Side-chain changes in a minibinder against a Streptomyces zinc-finger domain-containing protein

The target is a zinc-finger domain-containing protein from Streptomyces: MTDKPSRLELLYFARRVIVQQAQTSLAQLDRWISVEKEREAARRRAEDRRPPPPEWLLERGIGAESPPALIHQGGCAMADGVRIQPISEGQARRALYEHVEACPFCNPDTALHFVPE

The starting minibinder is: SEMIRGLIEGNKELVRLTKDKLIKSNAQQSVENLEEYLQFEEAYKNDGDDEAAAILAFVATQLYNFFMNLKAMVEKELAQ

Predicted starting complex, target first:
């Protein structure tokens, strides 16, 4: 009465088992990678006696006056290089108020609950 | 088969022994996969389909190796 599962169904079952096992292995590796990244960051901070990361960052544009170009949250992966300046929350709010653009990657305007007038 | 049923019981034992939520979830998922494996094994029993037999052997090997890895992790957990 009940139809035998097809060879195609068996192949899909085999595929699902492999996918599930790979996802499990990757999840475990991701946990180990995360722990190791934090260990490396902590060692680097201790060696450099680096001050705490700033909460807000200003990216300045290219040009003679280096105008404000973008606001980031501290730690934003897109905020690297020599044109990055740490700023206070008040400075970040003022810059957004003056129409400096919010980084679309880290969304500092959302984090500041900024509502433009 | 006897090996598959042994793997089912082995994974259920790992579920009881481990405190790690991820290992527990993976062992329970393996039980579900092993139970489904038995359904395919029975359906193809005496069928003469050599390709299906090769696929089943491949899957059984993967399920066995996965259990042995989880078992090693739980044994290490319990030795602490």
């Amino acid at each position: 009465m009940t139809d035998k599962p097809s060879r195609l169904e068996l192949l899909y079952f085999a595929r699902r088992v492999i996918v599930q096992q790979a996802q499990t292995s990757l999840a475990q590796l991701d946990r180990w990678i995360s722990v190791e990244k934090e260990r490396e960051a902590a060692r680097r901070r201790a060696e450099d006696r680096r001050p705490p990361p700033p909460e807000w960052l200003l990216e300045r544009g290219i040009g003679a006056e280096s105008p404000p170009a973008l606001i980031h949250q501290g730690g934003c992966a897109m905020a690297d290089g020599v044109r990055i300046q740490p700023i206070s929350e008040g400075q970040a709010r003022r810059a957004l108020y003056e129409h400096v653009e919010a980084c679309p990657f880290c969304n500092p305007d959302t984090a500041l609950h900024f509502v433009p007038e | 088969s006897e090996m598959i049923r042994g793997l089912i019981e082995g994974n259920k034992e790992l579920v009881r022994l481990t405190k790690d939520k991820l290992i527990k979830s993976n062992a329970q998922q393996s039980v579900e996969n092993l139970e489904e494996y038995l359904q395919f094994e029975e359906a193809y029993k005496n069928d003469g389909d050599d390709e299906a037999a090769a696929i089943l052997a491949f899957v059984a090997t993967q399920l066995y190796n996965f259990f042995m890895n989880l078992k090693a992790m739980v044994e290490k957990e319990l030795a602490q």

Every structure and binding outcome described here is computed rather than measured.

Trial 1. The binder changes Q to S at position 62 and M to L at position 73, both in helix 3. Q62 rests against target I18 and makes a backbone hydrogen bond with target Q21, while M73 has no consistent contact. Does the pair help, hurt, or make no difference?

Prediction: It helps, and this variant becomes the running best. S62 keeps the backbone bond and adds a hydrogen bond to target Q21, while L73 settles against target Q28 and W32. Either the polar contact or the added packing could be responsible.

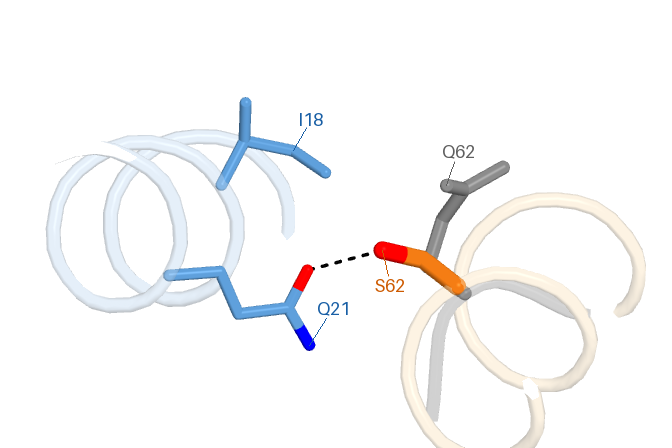
Q to S at binder position 62, with the old side chain gray, the new one orange, and target I18 and Q21 blue. The close-ups each come from a single predicted structure, whose polar contacts are dashed; some don't hold up in repeat predictions, and the text doesn't count them.

Trial 2. Binder L63, in helix 3, touches target V17. Is binding preserved, improved, or reduced following L to S at position 63?

Prediction: Improved, and the change is carried forward. S63 hydrogen-bonds to target Q21, while binder S62 loses its backbone bond to that residue. A small hydroxyl group may suit the space beside this glutamine better than a bulky hydrocarbon.

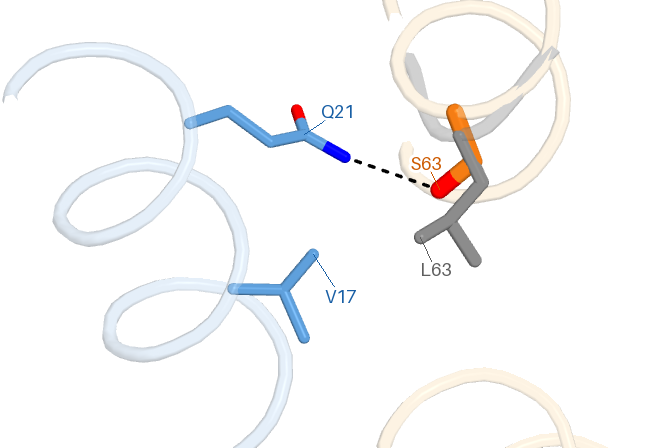
L to S at position 63 near target V17 and Q21, with the old binder overlaid on the new pose.

Trial 3. Binder F58, in helix 3, lies against target I18. Is the variant with F to R at position 58 better, worse, or the same as the running best?

Prediction: Worse, so F58 stays. R58 finds no steady partner. Binder V59 gains target V17, but binder D20, I55 and L73 lose contacts with target R31, R7 and W32, respectively. A charged side chain is probably a poor cover for nonpolar isoleucine.

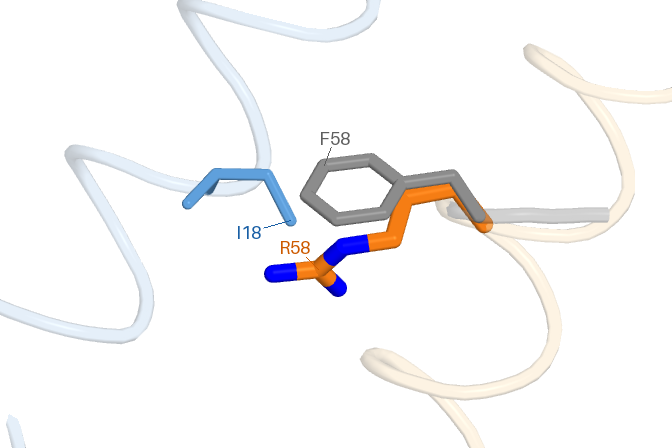
F to R at position 58, with target I18.

Trial 4. Binder L22, in helix 2, leans on target R31. Relative to the running best, would L to M at position 22 be expected to raise or lower binding?

Prediction: Neither; binding is likely unchanged, and L22 stays. M22 meets the same arginine, so one nonpolar side chain appears to stand in for the other.

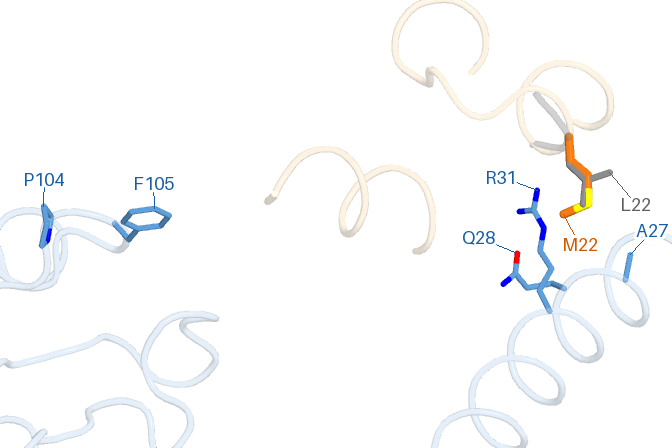
L to M at position 22, with target A27, Q28, R31, P104 and F105.

Trial 5. In helix 3, binder S63 hydrogen-bonds to target Q21, and binder L70 only grazes target T24. How do S to R at position 63 and L to Q at position 70 affect complex formation?

Prediction: It is disfavoured, and neither change is kept. R63 still bonds to target Q21 and also touches V17, while Q70 hydrogen-bonds to target Q28. Binder L22 gains target A27 and Q28, but binder L73 loses Q28. The contacts do not clearly explain the decline, and neither change can be blamed alone.

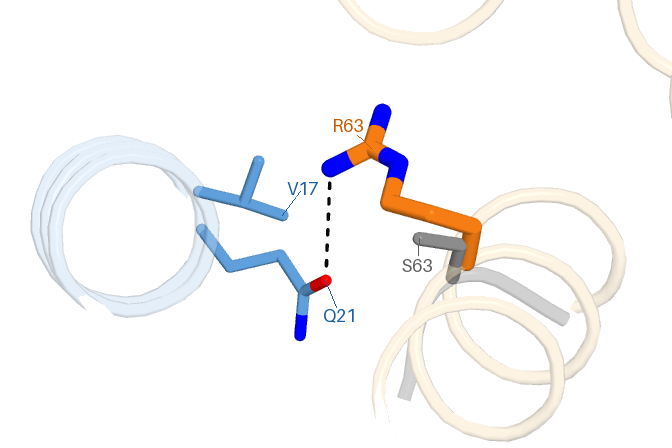
S to R at position 63, with target V17 and Q21.

Trial 6. Binder L70 makes only glancing contact with target T24. Is the variant with L to V at position 70 a stronger binder than the running best?

Prediction: No, equivalent, so L70 remains. V70 has no lasting contact, and binder L22 picks up target A27. Shortening so marginal a side chain presumably costs little.

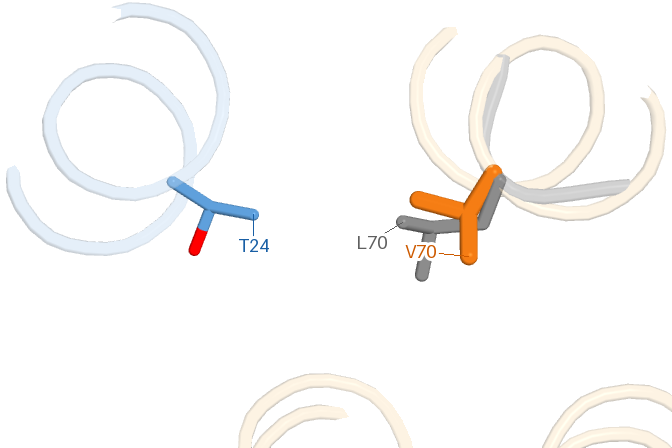
L to V at position 70, with target T24.

Trial 7. Binder N33, in helix 2, touches target V17 and hydrogen-bonds to target Q20. How would you rate N to V at position 33: helps, hurts, or neutral?

Prediction: Hurts, so N33 is retained. V33 sits against target F13 and V17, and binder V59 also reaches V17. Valine's side chain cannot hydrogen-bond, and the extra packing apparently fails to make up for the lost bond to target Q20.

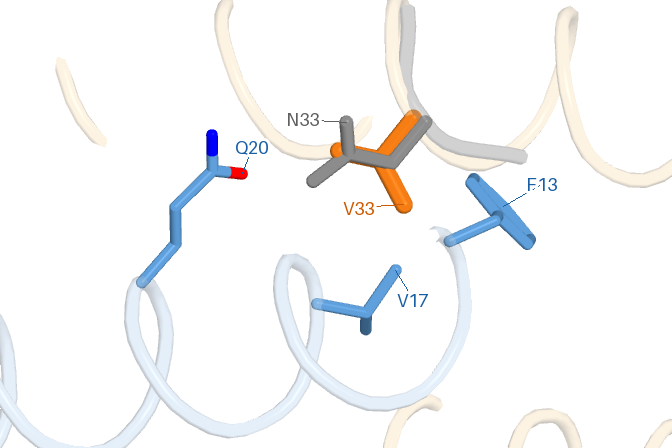
N to V at position 33, with target F13, V17 and Q20.

Trial 8. Binder L22 lies along target R31. Is binding preserved, improved, or reduced following L to Q at position 22?

Prediction: Preserved, and the running best stands. Q22 makes no steady contact, and the salt bridge from binder D20 to target R31 disappears. This suggests that the contacts with that arginine contribute little.

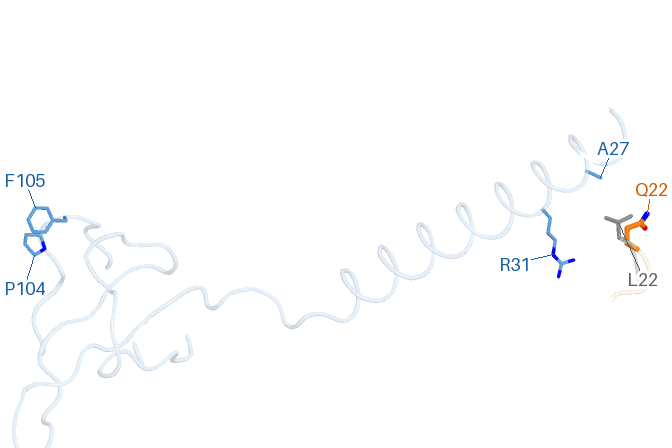
L to Q at position 22, with target A27, R31, P104 and F105.

Trial 9. Binder Q29, in helix 2, rests on target Q20. With Q to R at position 29, is binding better, worse, or the same as for the running best?

Prediction: The same, so Q29 stays. R29 rests on the same glutamine and forms no salt bridge, so its charge seems to add nothing.

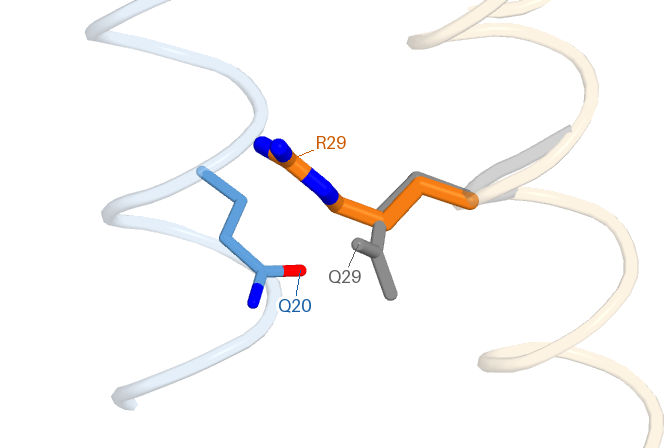
Q to R at position 29, with target Q20.

Trial 10. In helix 2, binder F40 nestles among target P5, E9, L10 and F13, and binder A43 touches P5. Would F to V at position 40 with A to G at position 43 be expected to raise or lower binding?

Prediction: Lower it, most likely, and both are dropped. V40 reaches only target P5, and G43 just brushes target K4. Binder Y44 gains packing with target P5 but loses its hydrogen bond to the backbone of target R7, and binder I55 also loses R7. Removing the broad ring may leave a gap, and glycine may loosen the helix, but the trial cannot separate these effects.

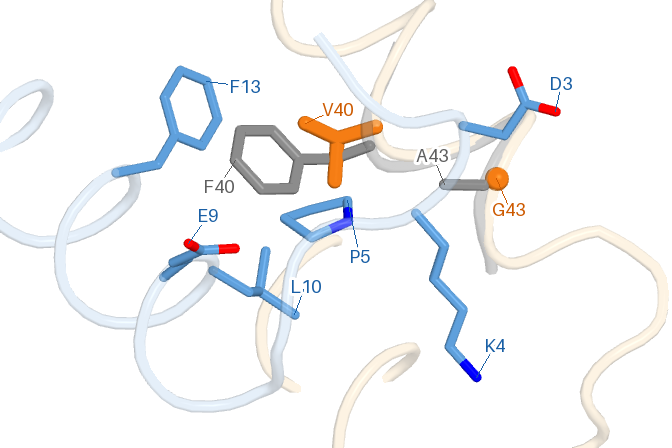
F to V at position 40 and A to G at position 43, with target K4, P5, E9, L10 and F13.

Trial 11. Binder K21, in helix 2, touches target P104, makes a backbone hydrogen bond with target N107 and forms a salt bridge with target D109. Binder F66, in helix 3, covers target Q21 and T24. Do K to Y at position 21 and F to I at position 66 give a stronger binder than the running best?

Prediction: No, far weaker, and neither is kept. The variant cannot be placed reliably on the target, so its contacts are unknown. Losing the lysine's charge, the phenylalanine's flat face, or both could be the cause.

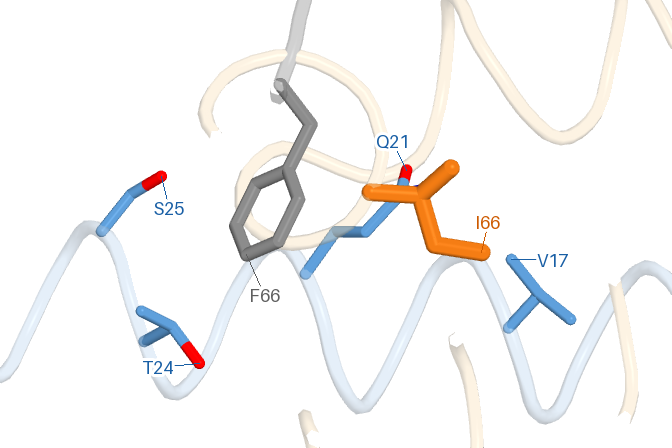
F to I at position 66 near target V17, Q21, T24 and S25, with the variant overlaid on the earlier pose.

Trial 12. Binder N26, in helix 2, both touches and hydrogen-bonds to target T24. Does N to A at position 26 help, hurt, or prove neutral?

Prediction: It helps, and A26 joins the running best. Alanine gives up the hydrogen bond but still touches target T24, and binder L22 now also meets target T24, A27 and Q28. The smaller side chain may let the helices fit more closely, and alanine also favours helical structure more than asparagine does.

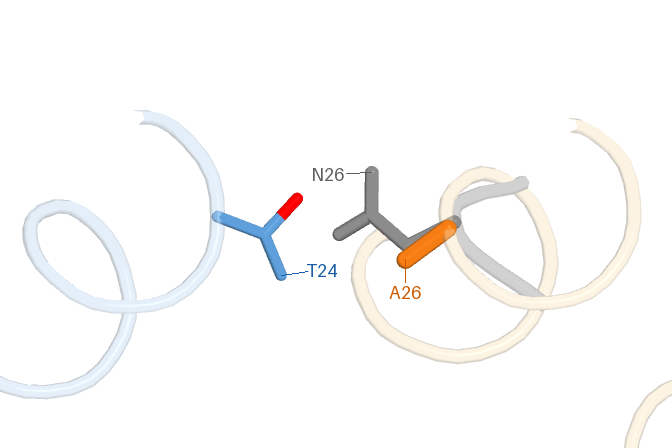
N to A at position 26, with target T24.

Trial 13. Binder E36, in helix 2, touches target F13 and forms a salt bridge with target R16. Binder D49, in a loop, forms one with target R7. Is binding preserved, improved, or reduced following E to Y at position 36 and D to Y at position 49?

Prediction: Greatly reduced, so both acids stay. No trustworthy bound arrangement emerges. Uncharged tyrosines probably cannot replace carboxylates beside these arginines, though either change might account for most of the loss.

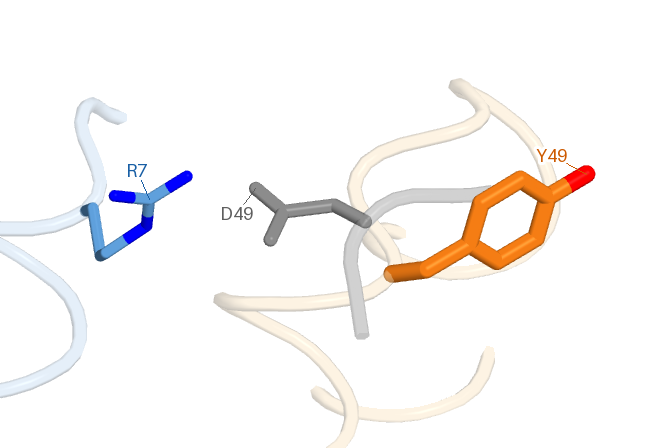
D to Y at position 49 near target R7, with the variant superimposed on the earlier pose.

Trial 14. Binder S62 hydrogen-bonds to target Q21. Is S to Q at position 62, which restores the starting residue, better, worse, or the same for binding?

Prediction: The same, and S62 is retained. Q62 trades the hydrogen bond for contact with target I18. This hints that L73 supplied the gain in trial 1, although other binder positions have changed since then.

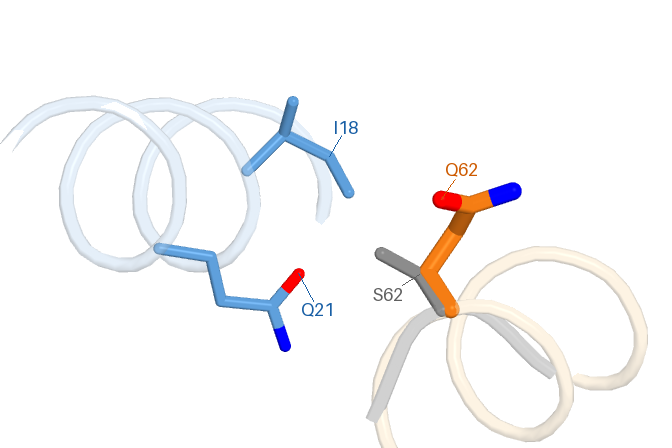
S to Q at position 62, with target I18 and Q21.

Trial 15. Binder Y37, in helix 2, meets target F13, and binder F66 lies over target Q21 and T24. Would Y to H at position 37 with F to H at position 66 be expected to raise or lower binding?

Prediction: Neither; binding is likely unchanged, and the pair is not adopted. Each histidine keeps its predecessor's partners, while binder V59 gains target V17 and binder L22 loses target T24. A flat ring may be enough at both sites, even a smaller and more polar one.

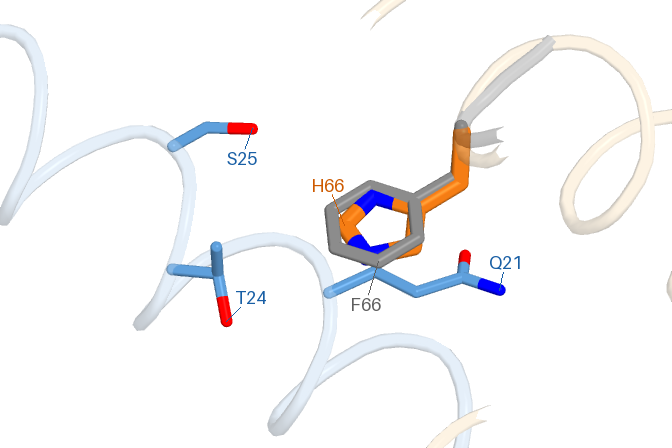
F to H at position 66 near target Q21, T24 and S25, with the old binder overlaid on the new pose.

Trial 16. Binder I55, in helix 3, contacts target R7, L10 and L11. What does I to V at position 55 do to complex formation?

Prediction: It leaves it unaffected, and I55 stays. V55 loses target R7 but still meets both leucines, which are probably the partners that matter for a branched nonpolar side chain.

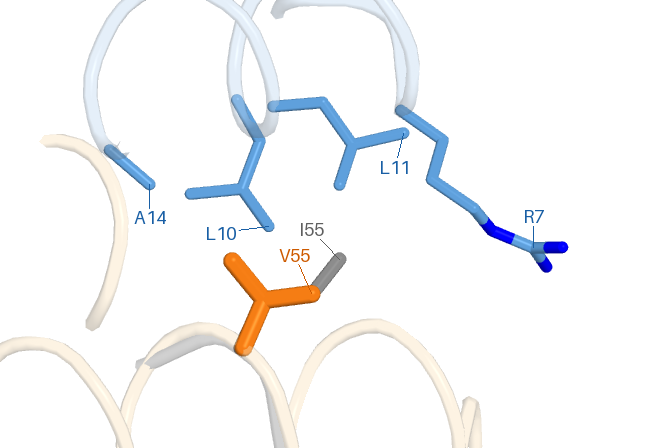
I to V at position 55, with target R7, L10, L11 and A14.

Trial 17. Binder Q29 sits against target Q20. Is the variant with Q to L at position 29 a stronger binder than the running best?

Prediction: No, equivalent, and Q29 remains. L29 scarcely reaches the target glutamine. With glutamine, arginine and leucine faring alike, this position appears to matter little.

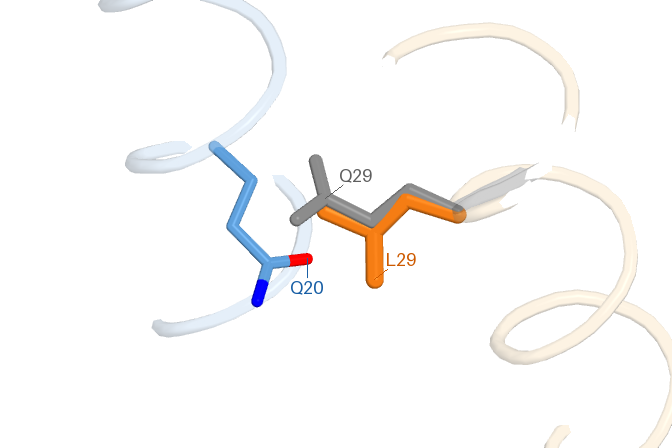
Q to L at position 29, with target Q20.

Trial 18. Binder L22 now contacts target T24, A27, Q28 and R31, and binder S63 hydrogen-bonds to target Q21. How would you rate L to Y at position 22 with S to N at position 63: helps, hurts, or neutral?

Prediction: Hurts, and neither is kept. Y22 only skims target R31, N63 lightly brushes target V17 and Q21 without the hydrogen bond, and binder D20 loses its salt bridge to target R31. Either larger side chain may fit poorly. The lost bridge alone is an unlikely cause, since trial 8 tolerates its absence.

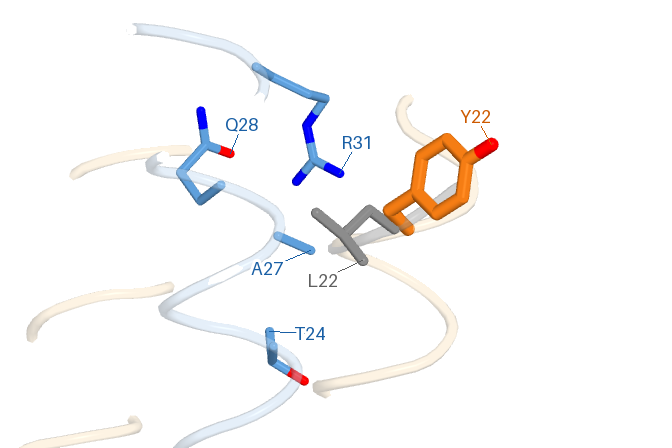
L to Y at position 22, with target T24, A27, Q28 and R31.

The best design overall comes from trial 12. It carries A26, S62, S63 and L73, has a confidently modelled interface, and is predicted to be a far better binder than the start.

Its sequence is: SEMIRGLIEGNKELVRLTKDKLIKSAAQQSVENLEEYLQFEEAYKNDGDDEAAAILAFVATSSYNFFMNLKALVEKELAQ

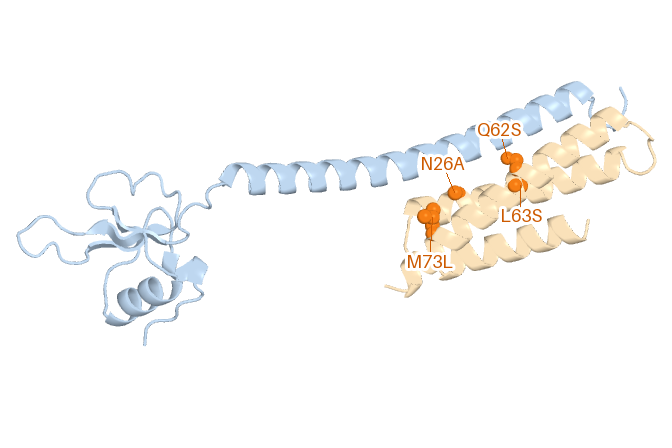
The final complex, with the target pale blue, the binder pale orange, and side chains that differ from the start as orange spheres.

Against this target, the predictions favour covering the nonpolar face of its helix, from L10 to I18, with binder helices 2 and 3. Binder F40, I55, L56, F58 and V59 supply much of that cover. A hydrophobic ring is preferred to arginine at position 58, while valine suffices at 55. Flat rings appear to suit positions 37 and 66, and leucine at 73 extends the packing to target W32.

The favoured polar contacts are binder N33 with target Q20, binder S63 with target Q21, and the acids at binder positions 36 and 49 with target R16 and R7. Small side chains do best among those tried at 26 and 63, namely alanine and serine. Binder positions 22, 29, 62 and 70 tolerate the single changes tried.

The predictions argue against burying a charge by target I18 or trading the hydrogen bond of binder N33 for packing. On the evidence of paired changes only, they also disfavour shrinking binder positions 40 and 43, replacing both acids with tyrosine, losing K21 together with the ring at 66, and enlarging S63 alongside glutamine at 70 or tyrosine at 22.